Target, monomethylamine corrinoid protein 2 (mtmC2) from Methanosarcina mazei: MTNTEIFNKLTNAIVTQDIAGCAKLTQEALDAGISPLDIITKGLSPGMKIIGDKFEAAEIFLPQIMMSGKAMSSAMEILTPELEKTKVEGEEGTGLAITFVAEGDIHDIGHRLVTTMLGANGFDILDLGVDVLNETVIEEAAKRKGQKIILVGSALMTTSMLGQKDLMDRLREENLRDSVKCMFGGAPVSDKWIDEIGADATAENAAEAAKVALNVMK

Starting antibody Fv, numbered sequentially along each chain: VH: QVQLVQSGAEVKKPGASVKVSCKASGYTFTSYYMNWVRQAPGQGLEWIGIIYPSGGSTWLDQKFKDRVTITVDKSTSTAYMELSSLRSEDTAVYYCARLPYRFGSPYAFDIWGQGTLVTVSS VL: EIVLTQSPATLSLSPGERATLSCRASQSVDSWGNSYMNWFQQKPGQPPKLLIHDASNRATGVPSRFSGSGSGTDFTLTISSLEPEDFAVYFCQQRSNWPYTFGGGTKVEIK

Structure prediction before any mutation:
């Protein structure tokens, strides 16, 4: 099976919500010597983009995109250890992305894809997970003052947006605002909101988030 | 057990200010957002704004932004709403209401204060 | 701001009858497959009481005769068989976007 054939099958497994097949194809791709980054960027991520576009166009519903997210997760369980092995030590990369879903929020499909795409685009990753306190984000940023850091926060609810404002207020109070870049996404987040809270950027979707983050970190 | 107890009724003249208190008990004050909502006599409910008690950050409805201040005192588990430049149309019952934000909780105002009647008359 | 329109304004019924209350939003209150519409009951001299959260989930202690349904812009509260204590005003409320907004209410009164 050629690499192109494997990538097409991975994309189709995401689109058709074939969780077990996606994991199997991911392992087969690794066994064939395909790099974890290529598996993500050429096979898996195109599938998530197709699914995201269909969801945005109301062609599919939440259960389908959640199942595609589960297929992506099953592949990432296999790929994440392999990505960690291939990370280049001693070479300064694009920077560190600290990713999280806002306190009180656990809807993580977009978060996992954003985290994956950031890693695929050369960011070091510190994934704090879901339901993350602002104190935790600030502590991790303070420990690494002087490094190239972007904070990447996701919210699905308007109540989570007050947490974004509070994080920005706290960063200014702690004299950390200039030490980090801050990007927020999620359904309620707009350019007007980003300007209001004094953050650096937003992205319309997870597929664009890595491009926006690279640009902000320039 | 879990309750929000508000300050007593107030009668004010136009142009004055009022500060309503809301004391929380029976739960961890900083783990819930606090909201203020009002209801004019015989009318519906109108949301005023929200505060994150842990950090003190607020968001206020534009209708009130220049006249309302929402604050907390974490040491007494008490939220405050101050409305200035009072008008007769500000006559209403003012409620505090907590909002859970953690997964598995109802994402709605699950506990309300008893209400504080503010009457603005000349 | 999202405007919520409740209908009817008044619903006159007898105990044992089925009540159907409507709430229509000026724009969708859905995000990521969740519908951010809540329902409250209010009796004279009392604060609102949460009945239904997120379109269809009954709050703790709310009887099974209360049910919520709908998505997008159209939502319904149903009381399958009215009890004497159910005669009250009912409000829908959205939490999709700030400012949070309430419907004008539906008064359910005894015929």

All structures and effects described here were predicted by computation, and none was confirmed by experiment.

## Variant 1

The model suggested that heavy-chain F103->Y with light-chain W32->Y left affinity higher than before. Heavy-chain Y103 behaved like the phenylalanine, resting on target I106 and hydrogen bonding backbone to backbone with target G104. Light-chain Y32 kept the tryptophan's contacts with target L156 and A187 and added F55 and P188. The smaller ring may have fitted this hydrophobic patch better, though neither mutation was tested alone. The pair became the baseline.

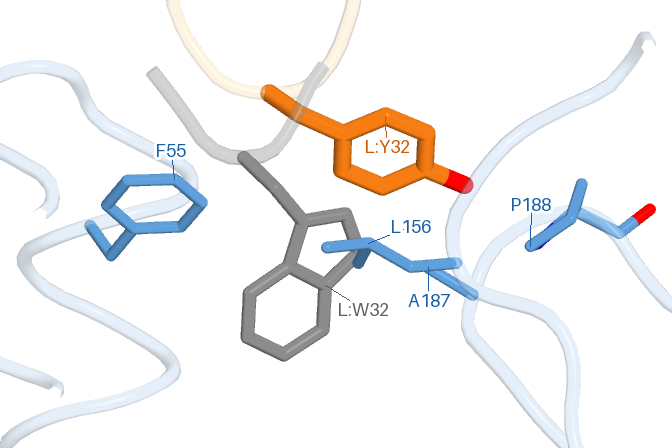
Light-chain W32->Y by target F55, L156, A187 and P188, with the old side chain gray, the new one orange and target residues blue. Here and below, any dashes link polar atoms that lie close in one sampled model; the text follows the consensus of the predictions, so the two can differ.

## Variant 2

Heavy-chain S54->R and Y101->Q left the predicted interaction essentially unchanged. R54 reached target L133 and formed a salt bridge with target E103, while Q101 gave up the tyrosine's hydrogen bond to that glutamate and its packing on target E103 and G104. Gain and loss may have cancelled, and the baseline stayed.

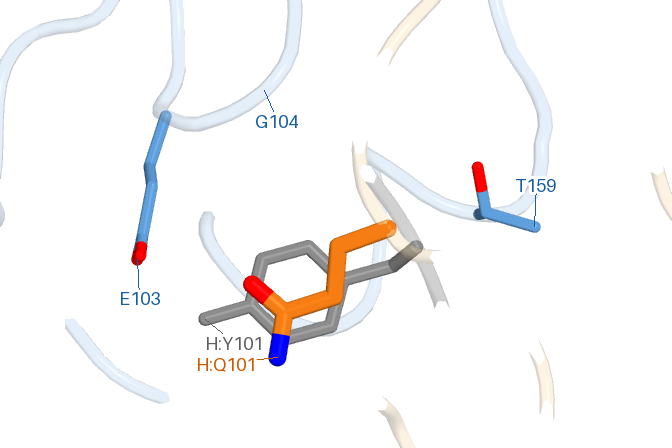
Heavy-chain Y101->Q by target E103, G104 and T159.

## Variant 3

Binding was modelled for heavy-chain Y33->W, S54->H, Y101->H and R102->Q, which together hurt it badly. Y33 had held target T159 and L162, Y101 had hydrogen bonded to target E103, and R102 had formed salt bridges with target E103 and D131. The mutant could not be placed reliably on the target, so its contacts were uncertain. Disturbing three contact residues at once was a plausible cause, and the set was dropped.

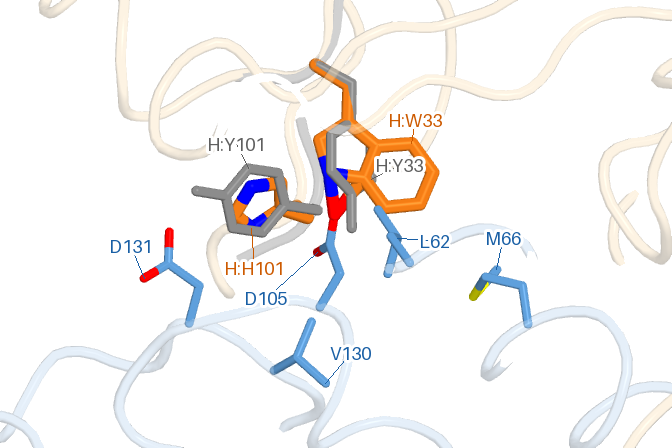
Heavy-chain Y101->H and Y33->W, with the old binder laid onto the new pose, by target L62, M66, D105, V130 and D131.

## Variant 4

The combination of heavy-chain S31->R, W59->Y and Y103->F with light-chain R95->Y was classed as affinity-enhancing in the prediction. Heavy-chain Y59 kept the hydrogen bond to target E196 and added packing against target W193 and E196. The restored heavy-chain F103 kept its contacts and also reached target L62 and H107. Heavy-chain R31 and light-chain Y95 only grazed the target, so better aromatic packing at the other two sites was the likelier explanation. All four were carried forward.

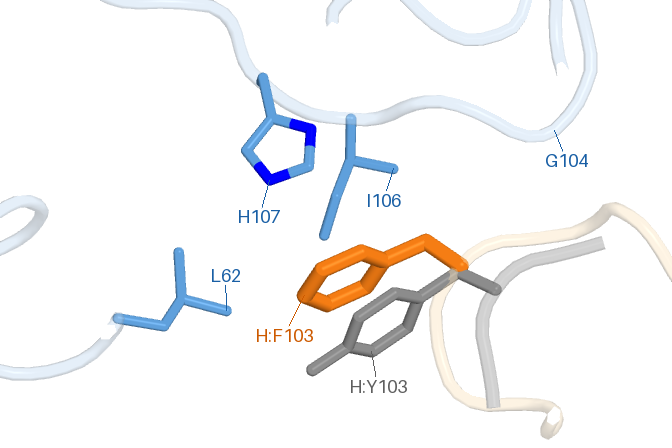
Heavy-chain Y103->F by target L62, G104, I106 and H107.

## Variant 5

With heavy-chain Y52->H swapped in, the antibody was expected to bind much like the baseline. Histidine preserved the hydrogen bond to target E103 and the packing on L162 and D166, and added a hydrogen bond to D166. Heavy-chain Y101 and R102, however, lost their polar contacts with target E103, perhaps offsetting the gain. Tyrosine was retained.

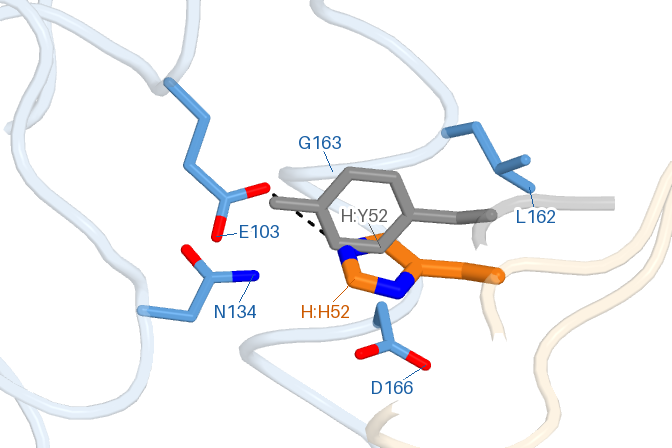
Heavy-chain Y52->H by target E103, L162 and D166.

## Variant 6

When heavy-chain Y59->W, L60->Y and G104->D were introduced, the modelled complex was slightly weaker. W59 still hydrogen bonded to target E196 but lost the tyrosine's packing on target W193 and E196, which may explain the small cost. Neither framework position 60 nor CDR-H3 position 104 made steady contact before or after. The baseline was unchanged.

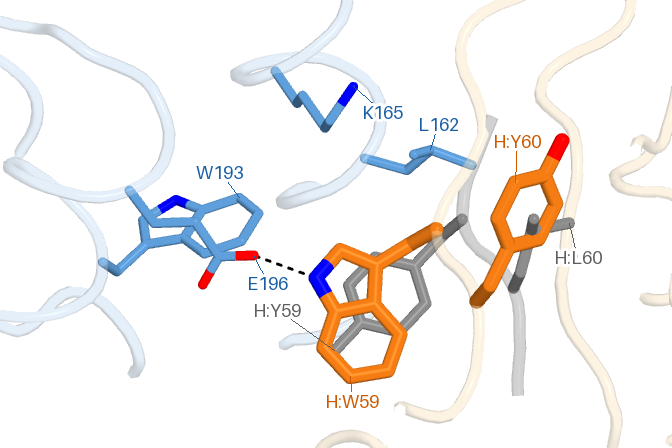
Heavy-chain Y59->W and L60->Y by target L162, K165, W193 and E196.

## Variant 7

The model suggested that light-chain Y36->W left affinity about where it was. The tyrosine in CDR-L1 had only brushed target T158, and the larger indole merely skimmed target M157, T158 and T159. New backbone hydrogen bonds from light-chain Y32 to target F55 and E56 brought no evident benefit, and the mutation was not kept.

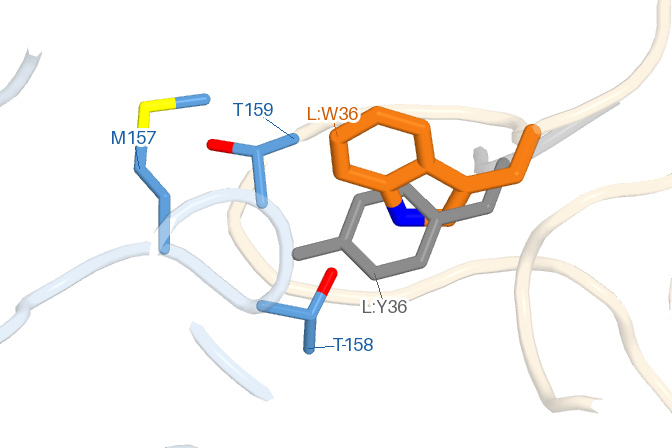
Light-chain Y36->W by target M157, T158 and T159.

## Variant 8

Heavy-chain Y59->W and L60->Y with light-chain W98->Y made little difference to the predicted interaction. Heavy-chain W59 lay against target W193 and hydrogen bonded to E196, but no longer packed against that glutamate. Light-chain Y98 stayed on target W193 and let go of L162. The baseline remained in place.

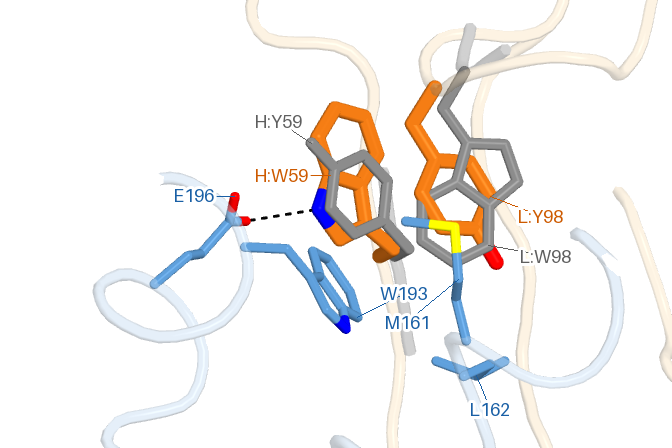
Heavy-chain Y59->W and light-chain W98->Y by target M161, L162, W193 and E196.

## Variant 9

Binding was computed for light-chain W98->Y alone, which helped it. This CDR-L3 residue again kept target W193 and lost L162, but other contacts formed: heavy-chain Y59 with target K165, light-chain Y36 with target T158, and a backbone hydrogen bond from heavy-chain Y101 to target T159. The smaller ring may have let the surrounding loops settle closer. Y98 joined the baseline, and the comparison implied that the heavy-chain pair in variant 8 had masked its benefit.

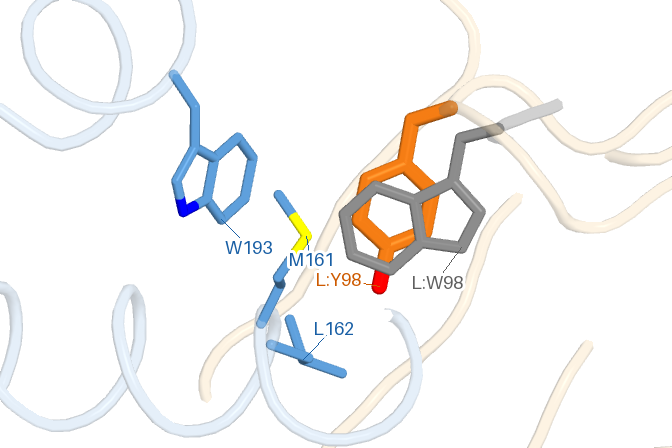
Light-chain W98->Y by target M161, L162 and W193.

## Variant 10

Heavy-chain Y59->W and L60->Y with light-chain N97->H were predicted to be affinity-reducing and were discarded. Heavy-chain W59 matched the tyrosine's contacts with target K165, W193 and E196, and the other two positions made no steady contact. Elsewhere, heavy-chain Y101 lost its backbone hydrogen bond to target T159 and heavy-chain R102 its salt bridge to target E103, while light-chain G33 gained backbone bonds. These mixed changes gave no clear explanation.

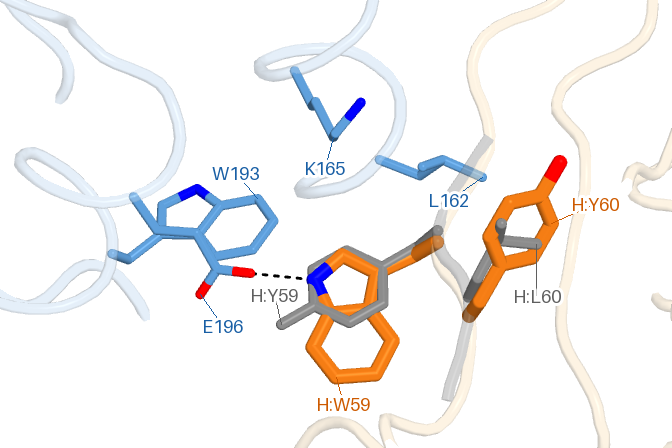
Heavy-chain Y59->W and L60->Y by target L162, K165, W193 and E196.

## Variant 11

With light-chain S31->N, N34->R and S35->T swapped in, predicted binding ended up close to the baseline. None of the original CDR-L1 residues had steadily touched the target. N31 now grazed target T158, A187 and P188, and R34 approached target E56 and M157 without forming a salt bridge. Such glancing contacts probably added little, and the set was not adopted.

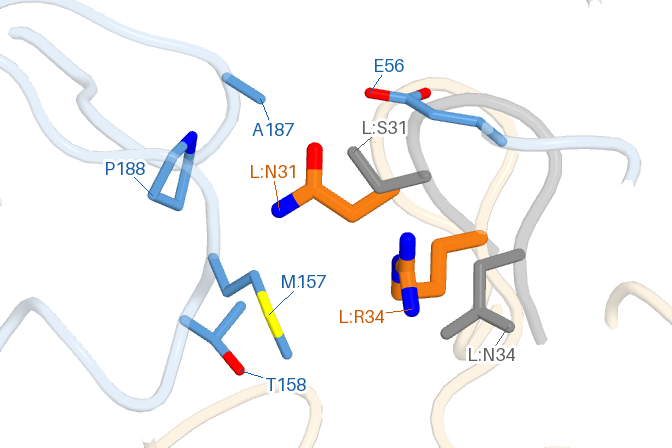
Light-chain S31->N and N34->R, with the old binder laid onto the new pose, by target E56, M157, T158, A187 and P188.

## Variant 12

When light-chain N34->R, S35->T and Q93->L were introduced, the modelled complex was about as tight as before. R34 brushed target M157, while T35 and L93 had no steady contact. Heavy-chain Y33, L99 and Y101 gained packing on target T159, possibly balanced by the loss of backbone hydrogen bonds from heavy-chain S57 to target D166 and heavy-chain Y101 to target T159. The baseline stood.

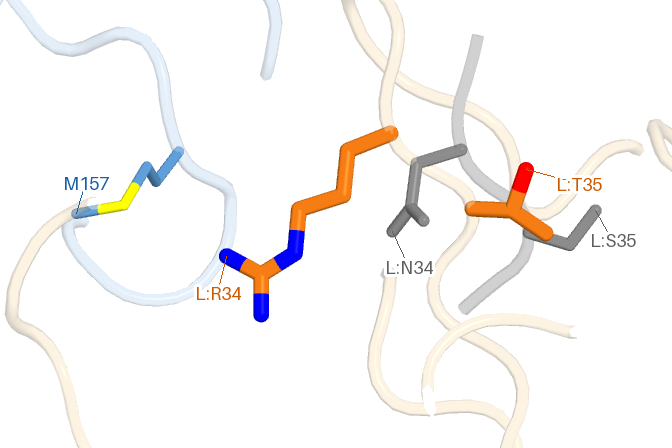
Light-chain N34->R and S35->T by target M157.

## Variant 13

The model suggested that heavy-chain T58->Y and R102->L with light-chain Y98->W left affinity far lower than before. Uncharged leucine could not replace the arginine's salt bridges to target E103 and D131, and heavy-chain Y58 lost the backbone hydrogen bond to target K165. Light-chain W98 regained target L162 but reversed an earlier improvement. Although heavy-chain R31 picked up both acidic residues, this apparently did not compensate. All three mutations may have contributed, and none was kept.

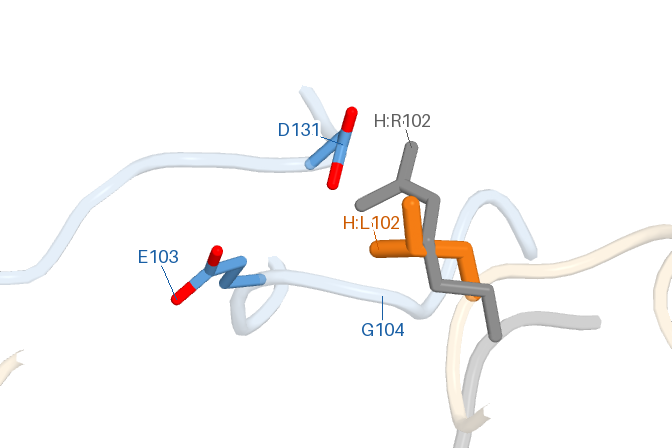
Heavy-chain R102->L by target E103, G104 and D131.

## Variant 14

Heavy-chain G104->D with light-chain S31->N, N34->R, S35->T and Q93->L strengthened the predicted interaction. Where serine had made no steady contact, light-chain N31 packed against target T158 and A187, and its amide hydrogen bonded to the A187 backbone. The other four made little or no contact, but heavy-chain Y33, L99 and Y101 again closed on target T159. Heavy-chain R102 lost its salt bridge to target E103.

Each mutation had already appeared in a neutral or slightly weaker variant, so the gain seemed to depend on the combination. All five entered the baseline.

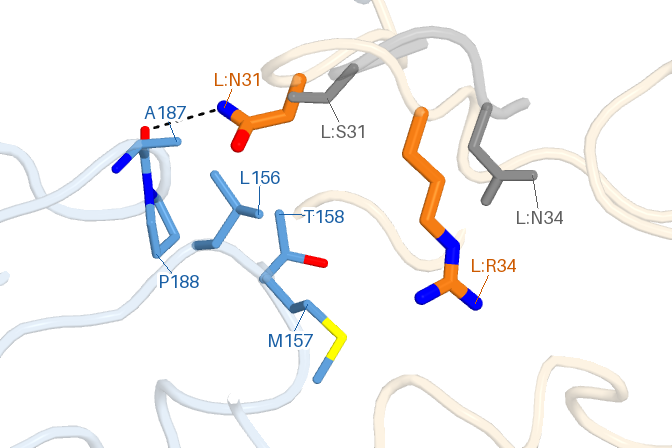
Light-chain S31->N and N34->R by target L156, M157, T158, A187 and P188.

## Variant 15

Binding was modelled for heavy-chain D104->G with light-chain L93->H, which hurt it. Neither position had steady target contact before or after, so the effect was probably indirect. Heavy-chain L99 came off target T159, and light-chain N31 lost its hydrogen bond to target A187, although heavy-chain R102 recovered its salt bridge to target E103. The pair was rejected.

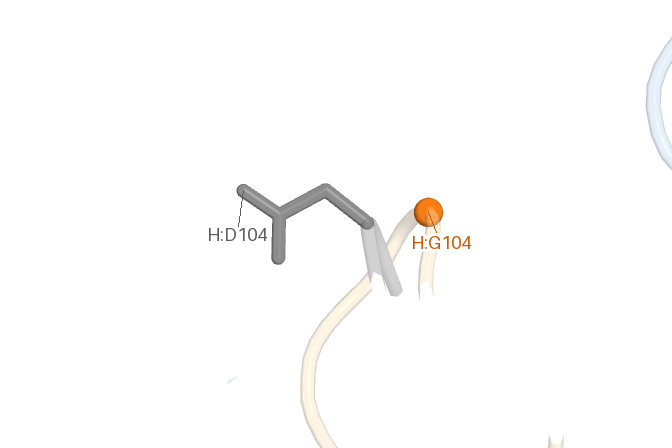
Heavy-chain D104->G, with the old binder laid onto the new pose and no target residue close enough to draw.

## Variant 16

Heavy-chain S105->Y with light-chain L93->H was classed as affinity-reducing in the prediction. Like the residues they replaced, neither engaged the target. The same contacts with target T159 and A187 disappeared, and heavy-chain F103 also left target I106, suggesting a shift in CDR-H3. The baseline was retained.

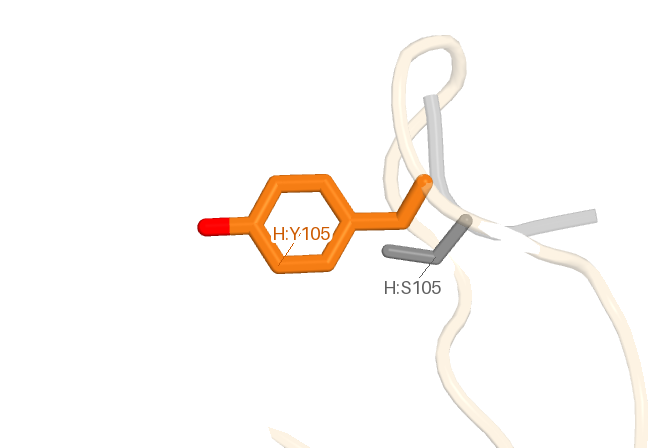
Heavy-chain S105->Y, with no target residue close enough to draw.

## Variant 17

With light-chain L93->H and N97->T swapped in, the antibody ended up a weaker predicted binder, and neither was kept. T97 lost only a faint contact with target M161, but heavy-chain L99 and Y101 left target T159, and light-chain N31 again lost its bond to target A187. The recurring losses suggested that leucine at light-chain 93 supported the loops better than the more polar histidine, although L93->H was never tested alone.

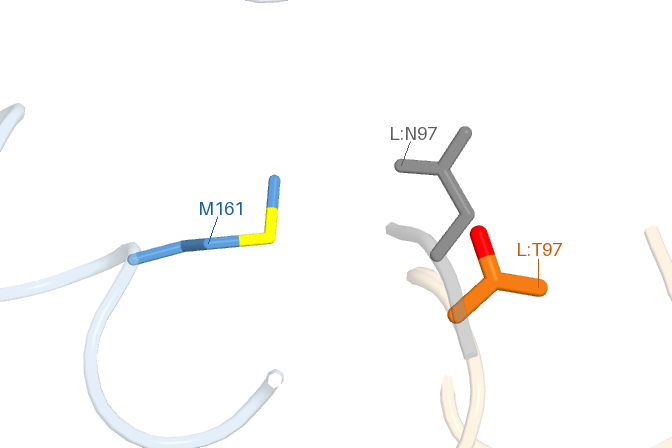
Light-chain N97->T by target M161.

## Final design and target preferences

Variant 14 was the best design, with predicted binding far better than the start. It carried heavy-chain S31->R, W59->Y and G104->D, and light-chain S31->N, W32->Y, N34->R, S35->T, Q93->L, R95->Y and W98->Y.

Final sequence: VH: QVQLVQSGAEVKKPGASVKVSCKASGYTFTRYYMNWVRQAPGQGLEWIGIIYPSGGSTYLDQKFKDRVTITVDKSTSTAYMELSSLRSEDTAVYYCARLPYRFDSPYAFDIWGQGTLVTVSS VL: EIVLTQSPATLSLSPGERATLSCRASQSVDNYGRTYMNWFQQKPGQPPKLLIHDASNRATGVPSRFSGSGSGTDFTLTISSLEPEDFAVYFCLQYSNYPYTFGGGTKVEIK

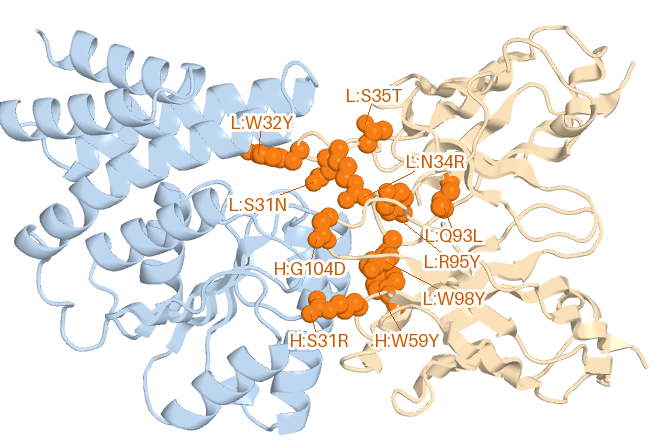
The final complex, with the target pale blue, the binder pale orange and side chains that differ from the start as orange spheres.

The predictions favored aromatic and aliphatic packing around target T158, T159 and L162, supplied by heavy-chain Y33, I50, Y52, L99 and Y101 and light-chain Y36 and Y95. Tyrosine was preferred to tryptophan at light-chain 98 and heavy-chain 59, both against target W193, and at light-chain 32, against target L156 and A187. Only at light-chain 98 was that preference isolated. Heavy-chain F103 provided a hydrophobic ring for target L62, I106 and M157.

The target's acidic residues favored hydrogen-bond donors and positive charge from the heavy chain: Y52 (or histidine) and Y101 for target E103, S57 for target D166 and D169, Y59 for target E196, and R102 for target D131. The salt bridge from that arginine to target E103 appeared dispensable. Light-chain N31, bonding to the target backbone, was favored in a combination that included light-chain L93 and heavy-chain D104, neither of which made steady contact itself.

The predictions disfavored combinations that removed heavy-chain R102, placed histidine at light-chain 93, or paired heavy-chain W59 with Y60.